Researcher: The target is a bacterial lactoylglutathione lyase-like lyase: MLDHAILTVSNIEVSVAFYEAALKPLSIKFLAPYKGSDGHPDLWGFGTGKNIFFWLKHGKPHPEAIHLGFVAESNDVVDAFYKASIAAGAKENISPRARIEYYPGYYAADVFDPDGYSFEAVHKN

The starting binder is a nanobody: QLQLVETGGGLVKPGGSLRLSCVVSGFDISNSLMAWVRQAPGKELEWVSDINVRVGEIYYADSVKGRFTISTDNAKNTLYLQMSSLKPEDTAVYYCARESMFIPGTYDYWGQGTQVTVSS

Predicted structure:
Amino acid sequence: MLDHAILTVSNIEVSVAFYEAALKPLSIKFLAPYKGSDGHPDLWGFGTGKNIFFWLKHGKPHPEAIHLGFVAESNDVVDAFYKASIAAGAKENISPRARIEYYPGYYAADVFDPDGYSFEAVHKN
Amino acid sequence: QLQLVETGGGLVKPGGSLRLSCVVSGFDISNSLMAWVRQAPGKELEWVSDINVRVGEIYYADSVKGRFTISTDNAKNTLYLQMSSLKPEDTAVYYCARESMFIPGTYDYWGQGTQVTVSS
């Protein structure tokens, strides 16, 4: 199981605000910043409860290197994710729909973040 | 220099109340996961409560729910624990701590502790 991911973003304030809004329908919150020391970078931590599993780091983005999918609890949550992401300024990619080319119950929506990273919310029926 | 200083402990009769304070310097509690942890004589450390002020999330151990209230005064960089309906089993040293963002249930900074004794 994946413990965490770190995404390098060009503008922390912009990306924190974006992901805070976009991930809210998934119950994922900006939980706390982490101040680095002794060569460790600063991080900005997102998660649920006490579990921080999605981190932002300042630096040069590499949007073509990675695609992230977040679990959604229902198709309605996927719809809400897409709406919230677009309202937060995401660039459209794939509006909410069944992705029958993968699996008939694969329901997902896909957007681009402020640096061009693609990410999705997916519910597997 | 990071420092957490607890005050407000003392002797109290069963059913009584106390308010613990923890004054923090060297970091901003509103950007941290803050906790109260206690250790009764001869027992292991027991998590009591924690708070993430940024998101407004507060959690309590079952043994203290409804009797204890965690809070902060961000302007004073101070964490509080209001304890009510105290029982003899609440007797412990109470520590203010910062919870690790990497390993939940572990703590990277501690105060010196303040003694709470609930006894007739």

Where do they meet?

Modeller: The site spans the target's strand residues Lys29 to Tyr34, Asn51, Ile52 and Trp55, plus loop residues Gly49 and Lys50. Numbering runs sequentially along each chain, not by an antibody scheme. All structures and outcomes here are computed predictions, not measurements.

Researcher: What does D50W in CDR2 do?

Modeller: It ranks far lower than the starting design, our first baseline. Binder Asp50 forms a salt bridge with target Lys50, whereas the tryptophan variant cannot be placed reliably on the target. Lost charge and added bulk are both plausible causes.

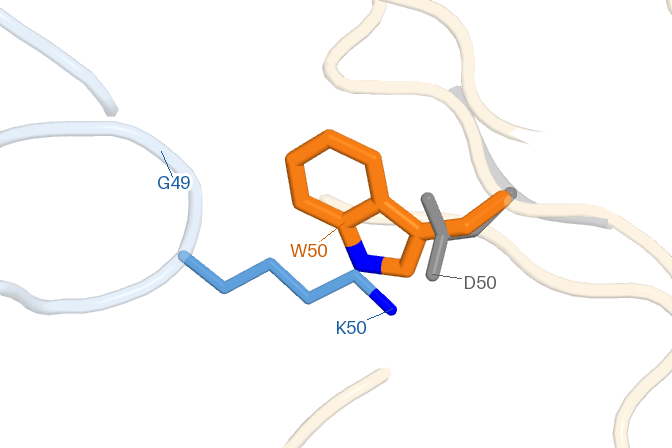
D50W overlaid on the earlier pose, with the old side chain gray, the new one orange, and target Gly49 and Lys50 blue. Dashes in these pictures mark polar contacts in a single prediction; the description keeps to bonds found in a majority of the models.

Researcher: And M101L, in CDR3?

Modeller: That comes out ahead and becomes the baseline. Methionine touches target Ala32, Pro33, Tyr34, Ile52 and Trp55. Leucine gives up Pro33 and Trp55, while binder Leu33 gains contact with target Lys50. A compact, less flexible side chain may suit this hydrophobic patch better.

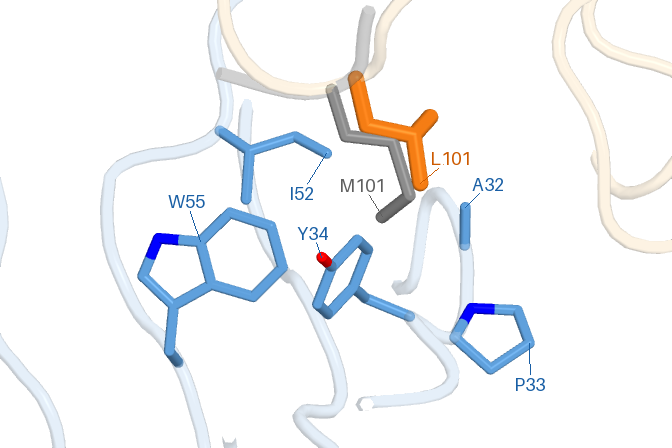
M101L among target Ala32, Pro33, Tyr34, Ile52 and Trp55.

Researcher: How does L33D in CDR1 fare?

Modeller: It falls far behind. Leucine rests against target Lys50, but aspartate leaves no dependable pose. An acid might seem a natural partner for lysine, yet this position probably needs to cover its hydrocarbon stem.

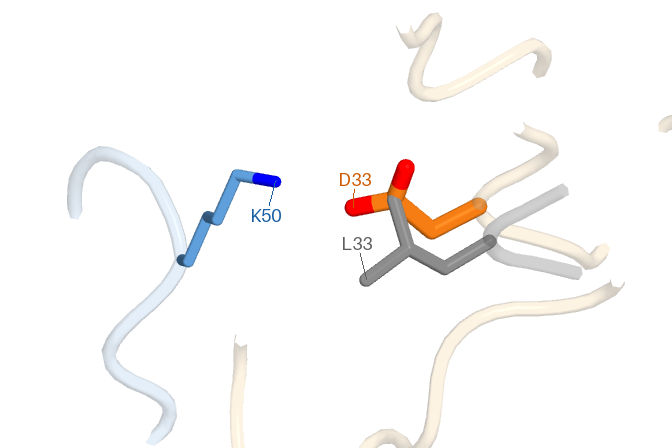
L33D beside target Lys50.

Researcher: What about R54Y in CDR2?

Modeller: The prediction puts it much lower. Tyrosine keeps arginine's contact with target Phe30 and adds Pro33, but binder Leu33 leaves target Lys50. The ring may shift how the loops sit.

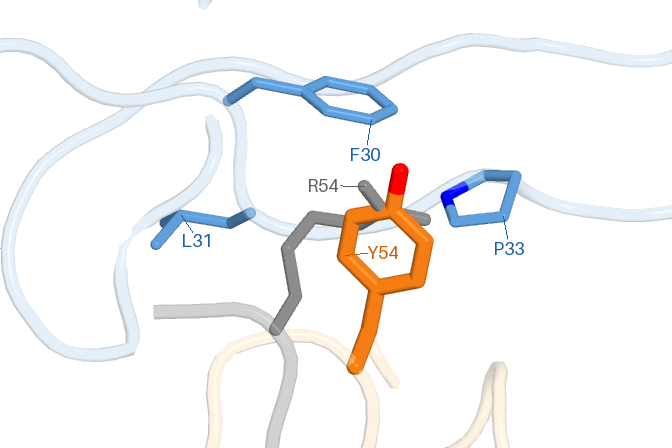
R54Y near target Phe30, Leu31 and Pro33.

Researcher: And E57D, in the same loop?

Modeller: It ranks higher and is carried forward. Both acids form a salt bridge with target Lys29, so the contacts alone don't explain the gain. Perhaps the shorter aspartate sacrifices less freedom in pairing.

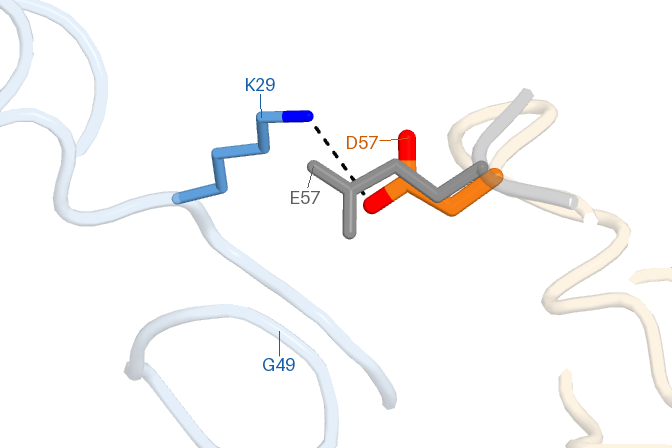
E57D with target Lys29 and Gly49.

Researcher: What happens with L33M?

Modeller: It comes out about level, so leucine stays. Either side chain lies against target Lys50, apparently offering a similar nonpolar surface.

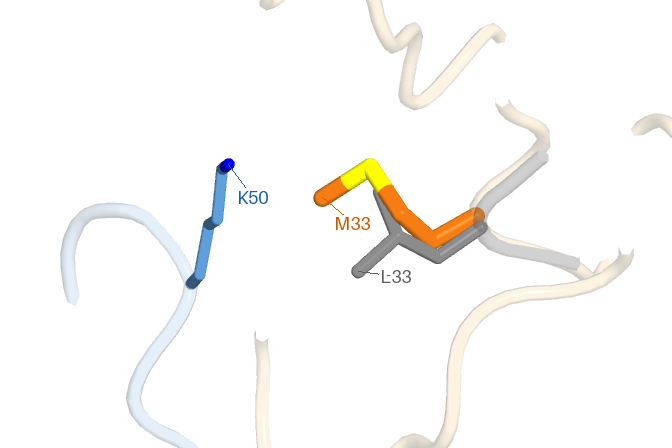
L33M beside target Lys50.

Researcher: How about R54W?

Modeller: This variant lands far behind the baseline. Tryptophan retains target Phe30 and reaches Pro33, while target Lys50 loses both its packing with binder Leu33 and its salt bridge with binder Glu99. The local gain seems to come at a cost elsewhere.

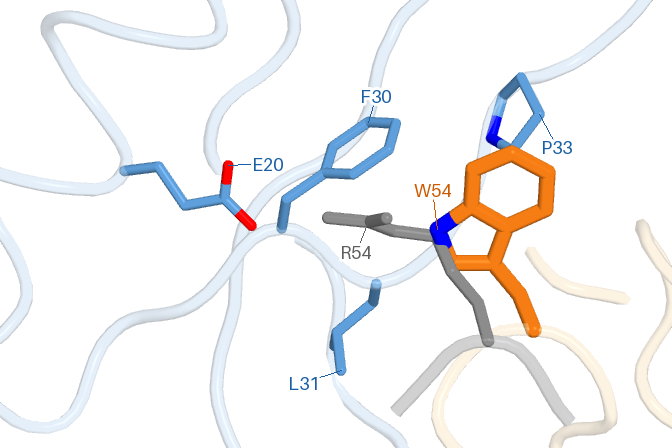
R54W near target Glu20, Phe30, Leu31 and Pro33.

Researcher: What does N31F do in CDR1?

Modeller: It ranks lower. Asparagine and phenylalanine both touch target Pro33. The ring finds no new partner, which may leave hydrophobic surface exposed.

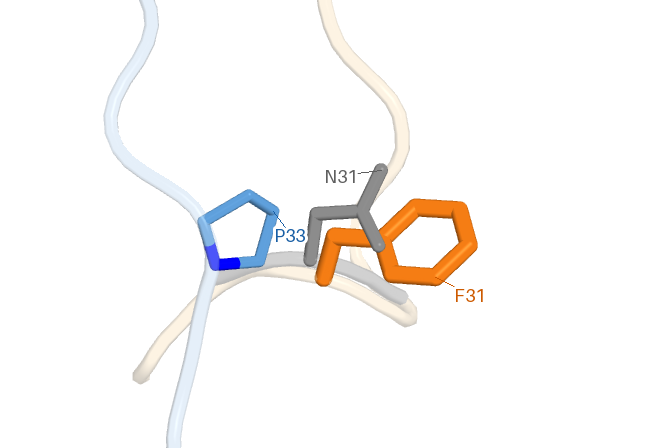
N31F beside target Pro33.

Researcher: And I103E, in CDR3?

Modeller: It comes out ahead in the prediction and joins the baseline. Neither side chain has a lasting contact with the target, and binder Glu99 loses its salt bridge to target Lys50. The contacts don't account for this result, though glutamate might suit a solvent-facing position.

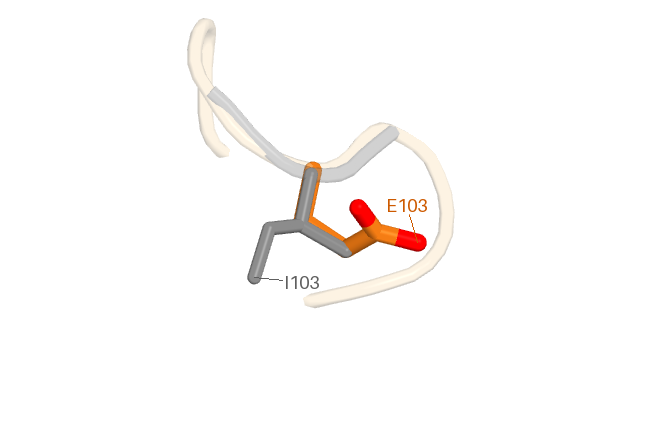
I103E, with no target residue close enough to draw.

Researcher: What about V55W/P104Q, spanning CDR2 and CDR3?

Modeller: Together they rank far lower. In the baseline, binder Val55 sits against target Lys29 and Leu31, and binder Pro104 against target Lys50. The variant has no trustworthy placement, and either mutation, or both, could be responsible.

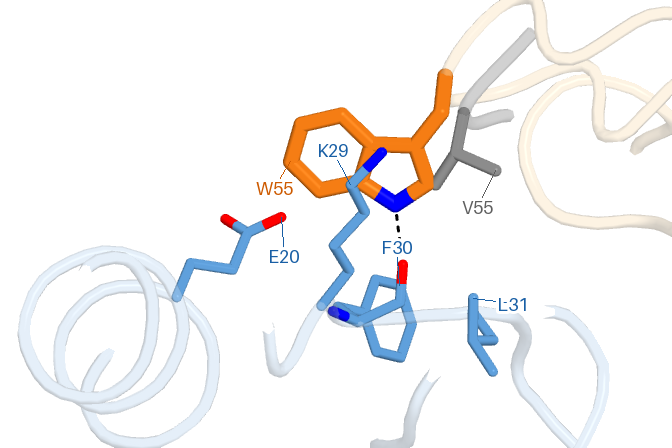
V55W near target Glu20, Lys29, Phe30 and Leu31.

Researcher: And P104V alone?

Modeller: That comes out behind. Valine still meets target Lys50, so proline's advantage may lie in restraining the shape of CDR3.

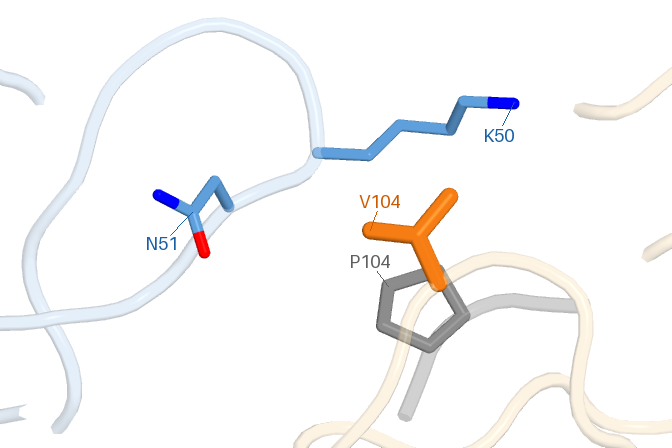
P104V with target Lys50 and Asn51.

Researcher: How does R54F/D57E compare?

Modeller: The pair ranks lower. Phenylalanine adds target Pro33 to the Phe30 contact, and glutamate keeps the salt bridge to target Lys29, but binder Val55 loses touch with that lysine. Glutamate already trails aspartate here, so this step doesn't isolate the ring's effect.

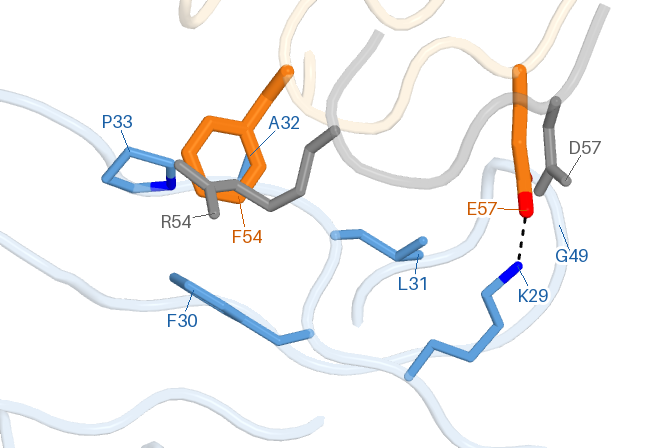
R54F/D57E with target Lys29 through Pro33 and Gly49.

Researcher: What does R54I give?

Modeller: A much lower rank. Isoleucine trades target Phe30 for Ala32 and Pro33. Meanwhile, binder Asn31 loses target Pro33, and binder Val55 loses target Lys29. Given the aromatic variants too, arginine's flexible reach or its charge probably matters.

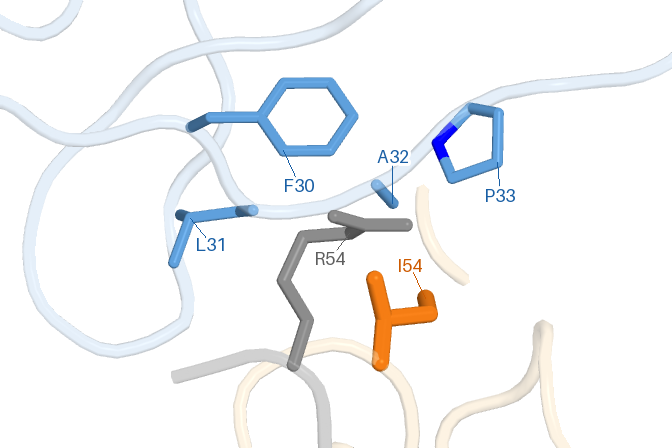
R54I near target Phe30, Leu31, Ala32 and Pro33.

Researcher: And D57E/L101F?

Modeller: It falls behind the baseline. Binder Phe101 keeps target Ala32 and Ile52 but loses Tyr34. Binder Glu57 still pairs with target Lys29, which binder Val55 no longer touches. Binder Arg54 gains a salt bridge to target Glu20 and contact with Pro33, and binder Glu99 pairs with target Lys50 again. Those additions apparently don't compensate, and the two mutations' effects can't be separated.

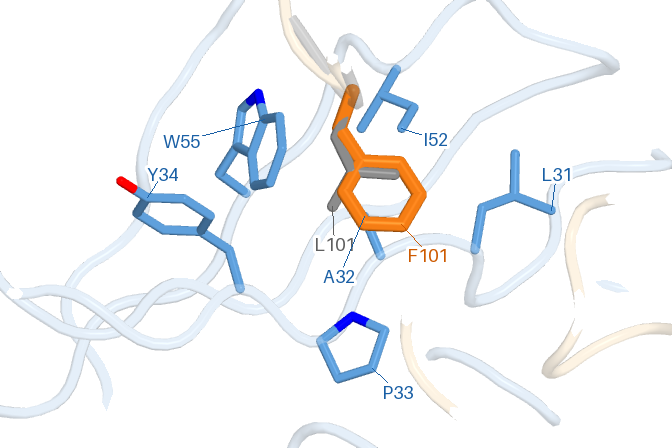
L101F among target Leu31 through Tyr34, Ile52 and Trp55.

Researcher: What does L33M do on the current baseline?

Modeller: It again ranks about the same and isn't kept. Methionine simply takes over leucine's contact with target Lys50.

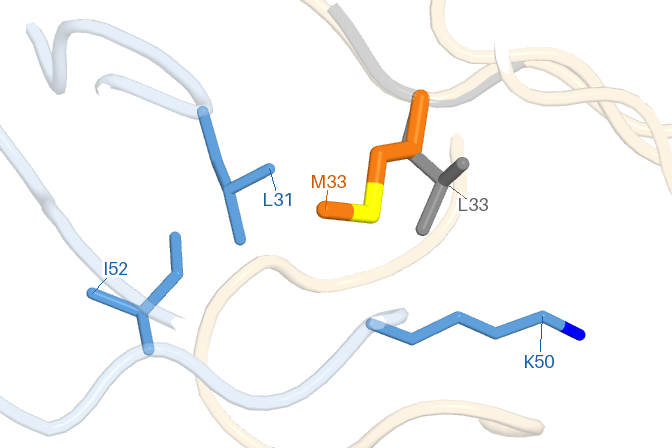
L33M near target Leu31, Lys50 and Ile52.

Researcher: And L33M/N52I, across CDR1 and CDR2?

Modeller: This pair comes out ahead, and both mutations are kept. Binder Asn52 hydrogen-bonds to the backbone of target Leu31; isoleucine instead nestles against that leucine and target Lys50. Binder Met33 touches the target's Ile52 as well as Lys50. Since L33M alone is neutral, the gain points to N52I, by itself or in cooperation with methionine. Continuous nonpolar packing may be worth more here than the hydrogen bond.

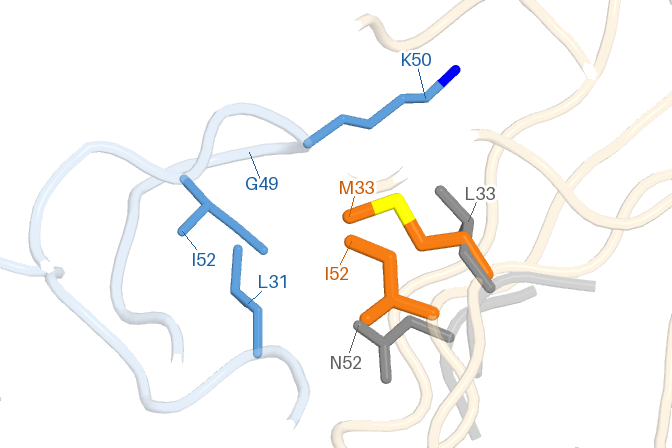
L33M/N52I with target Leu31, Gly49, Lys50 and Ile52.

Researcher: How does D50E fare?

Modeller: It ranks lower, so aspartate stays. Both acids lie against target Lys50 and form the salt bridge, and binder Met33 gains contact with target Leu31. The contacts offer no clear explanation, though the longer side chain may fit less comfortably.

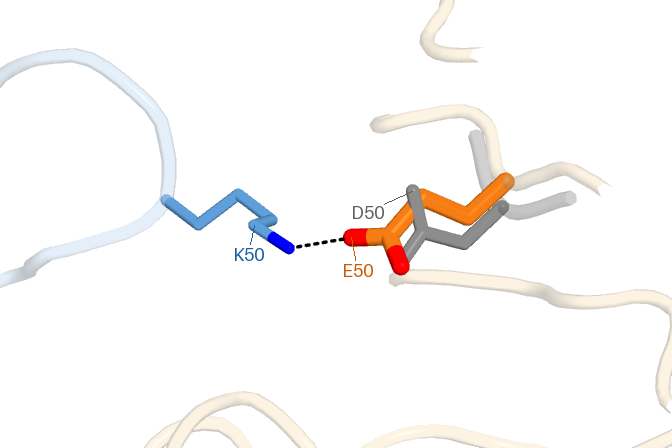
D50E beside target Lys50.

Researcher: Which design ranks highest overall?

Modeller: The one carrying L33M/N52I/E57D/M101L/I103E, which comes out far ahead of the start and has a confidently predicted interface: QLQLVETGGGLVKPGGSLRLSCVVSGFDISNSMMAWVRQAPGKELEWVSDIIVRVGDIYYADSVKGRFTISTDNAKNTLYLQMSSLKPEDTAVYYCARESLFEPGTYDYWGQGTQVTVSS

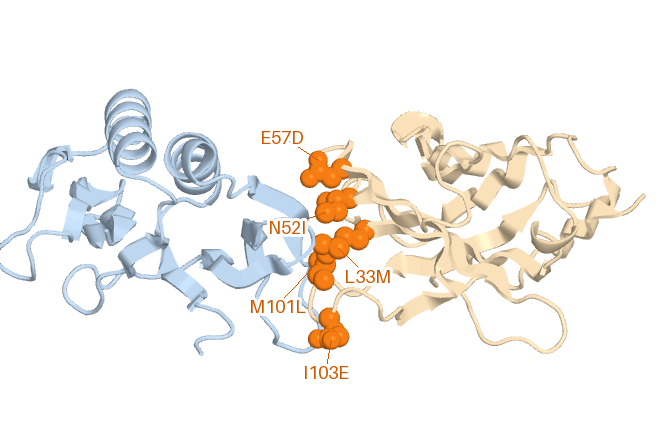
The whole final complex, with the target pale blue, the binder pale orange and side chains that differ from the start as orange spheres.

Researcher: So what does this target want from a binder?

Modeller: The predictions favor short acids facing its lysines: binder Asp50 for target Lys50, and binder Asp57 for target Lys29. They also favor packing around target Lys50, supplied by binder Ile52, Tyr59, Pro104 and Met33, with leucine a comparable option at position 33 where directly compared.

Along the target's strand, binder Val55 covers Lys29 and Leu31, binder Arg54 meets Phe30, and binder Asn31 meets Pro33. The target's hydrophobic patch takes binder Leu101 against Ala32, Tyr34 and Ile52, and binder Phe102 against Tyr34 and Trp55. Binder Tyr59 and Phe102 are never varied, so their preferences remain open. At binder position 103, glutamate is favored over isoleucine without a stable contact.

In the binder, the predictions argue against an acid at 33, a larger side chain at 50, phenylalanine at 31, valine at 104, and aromatic residues or isoleucine at 54. Extra contacts alone are a poor guide, since several variants gain them and still rank lower.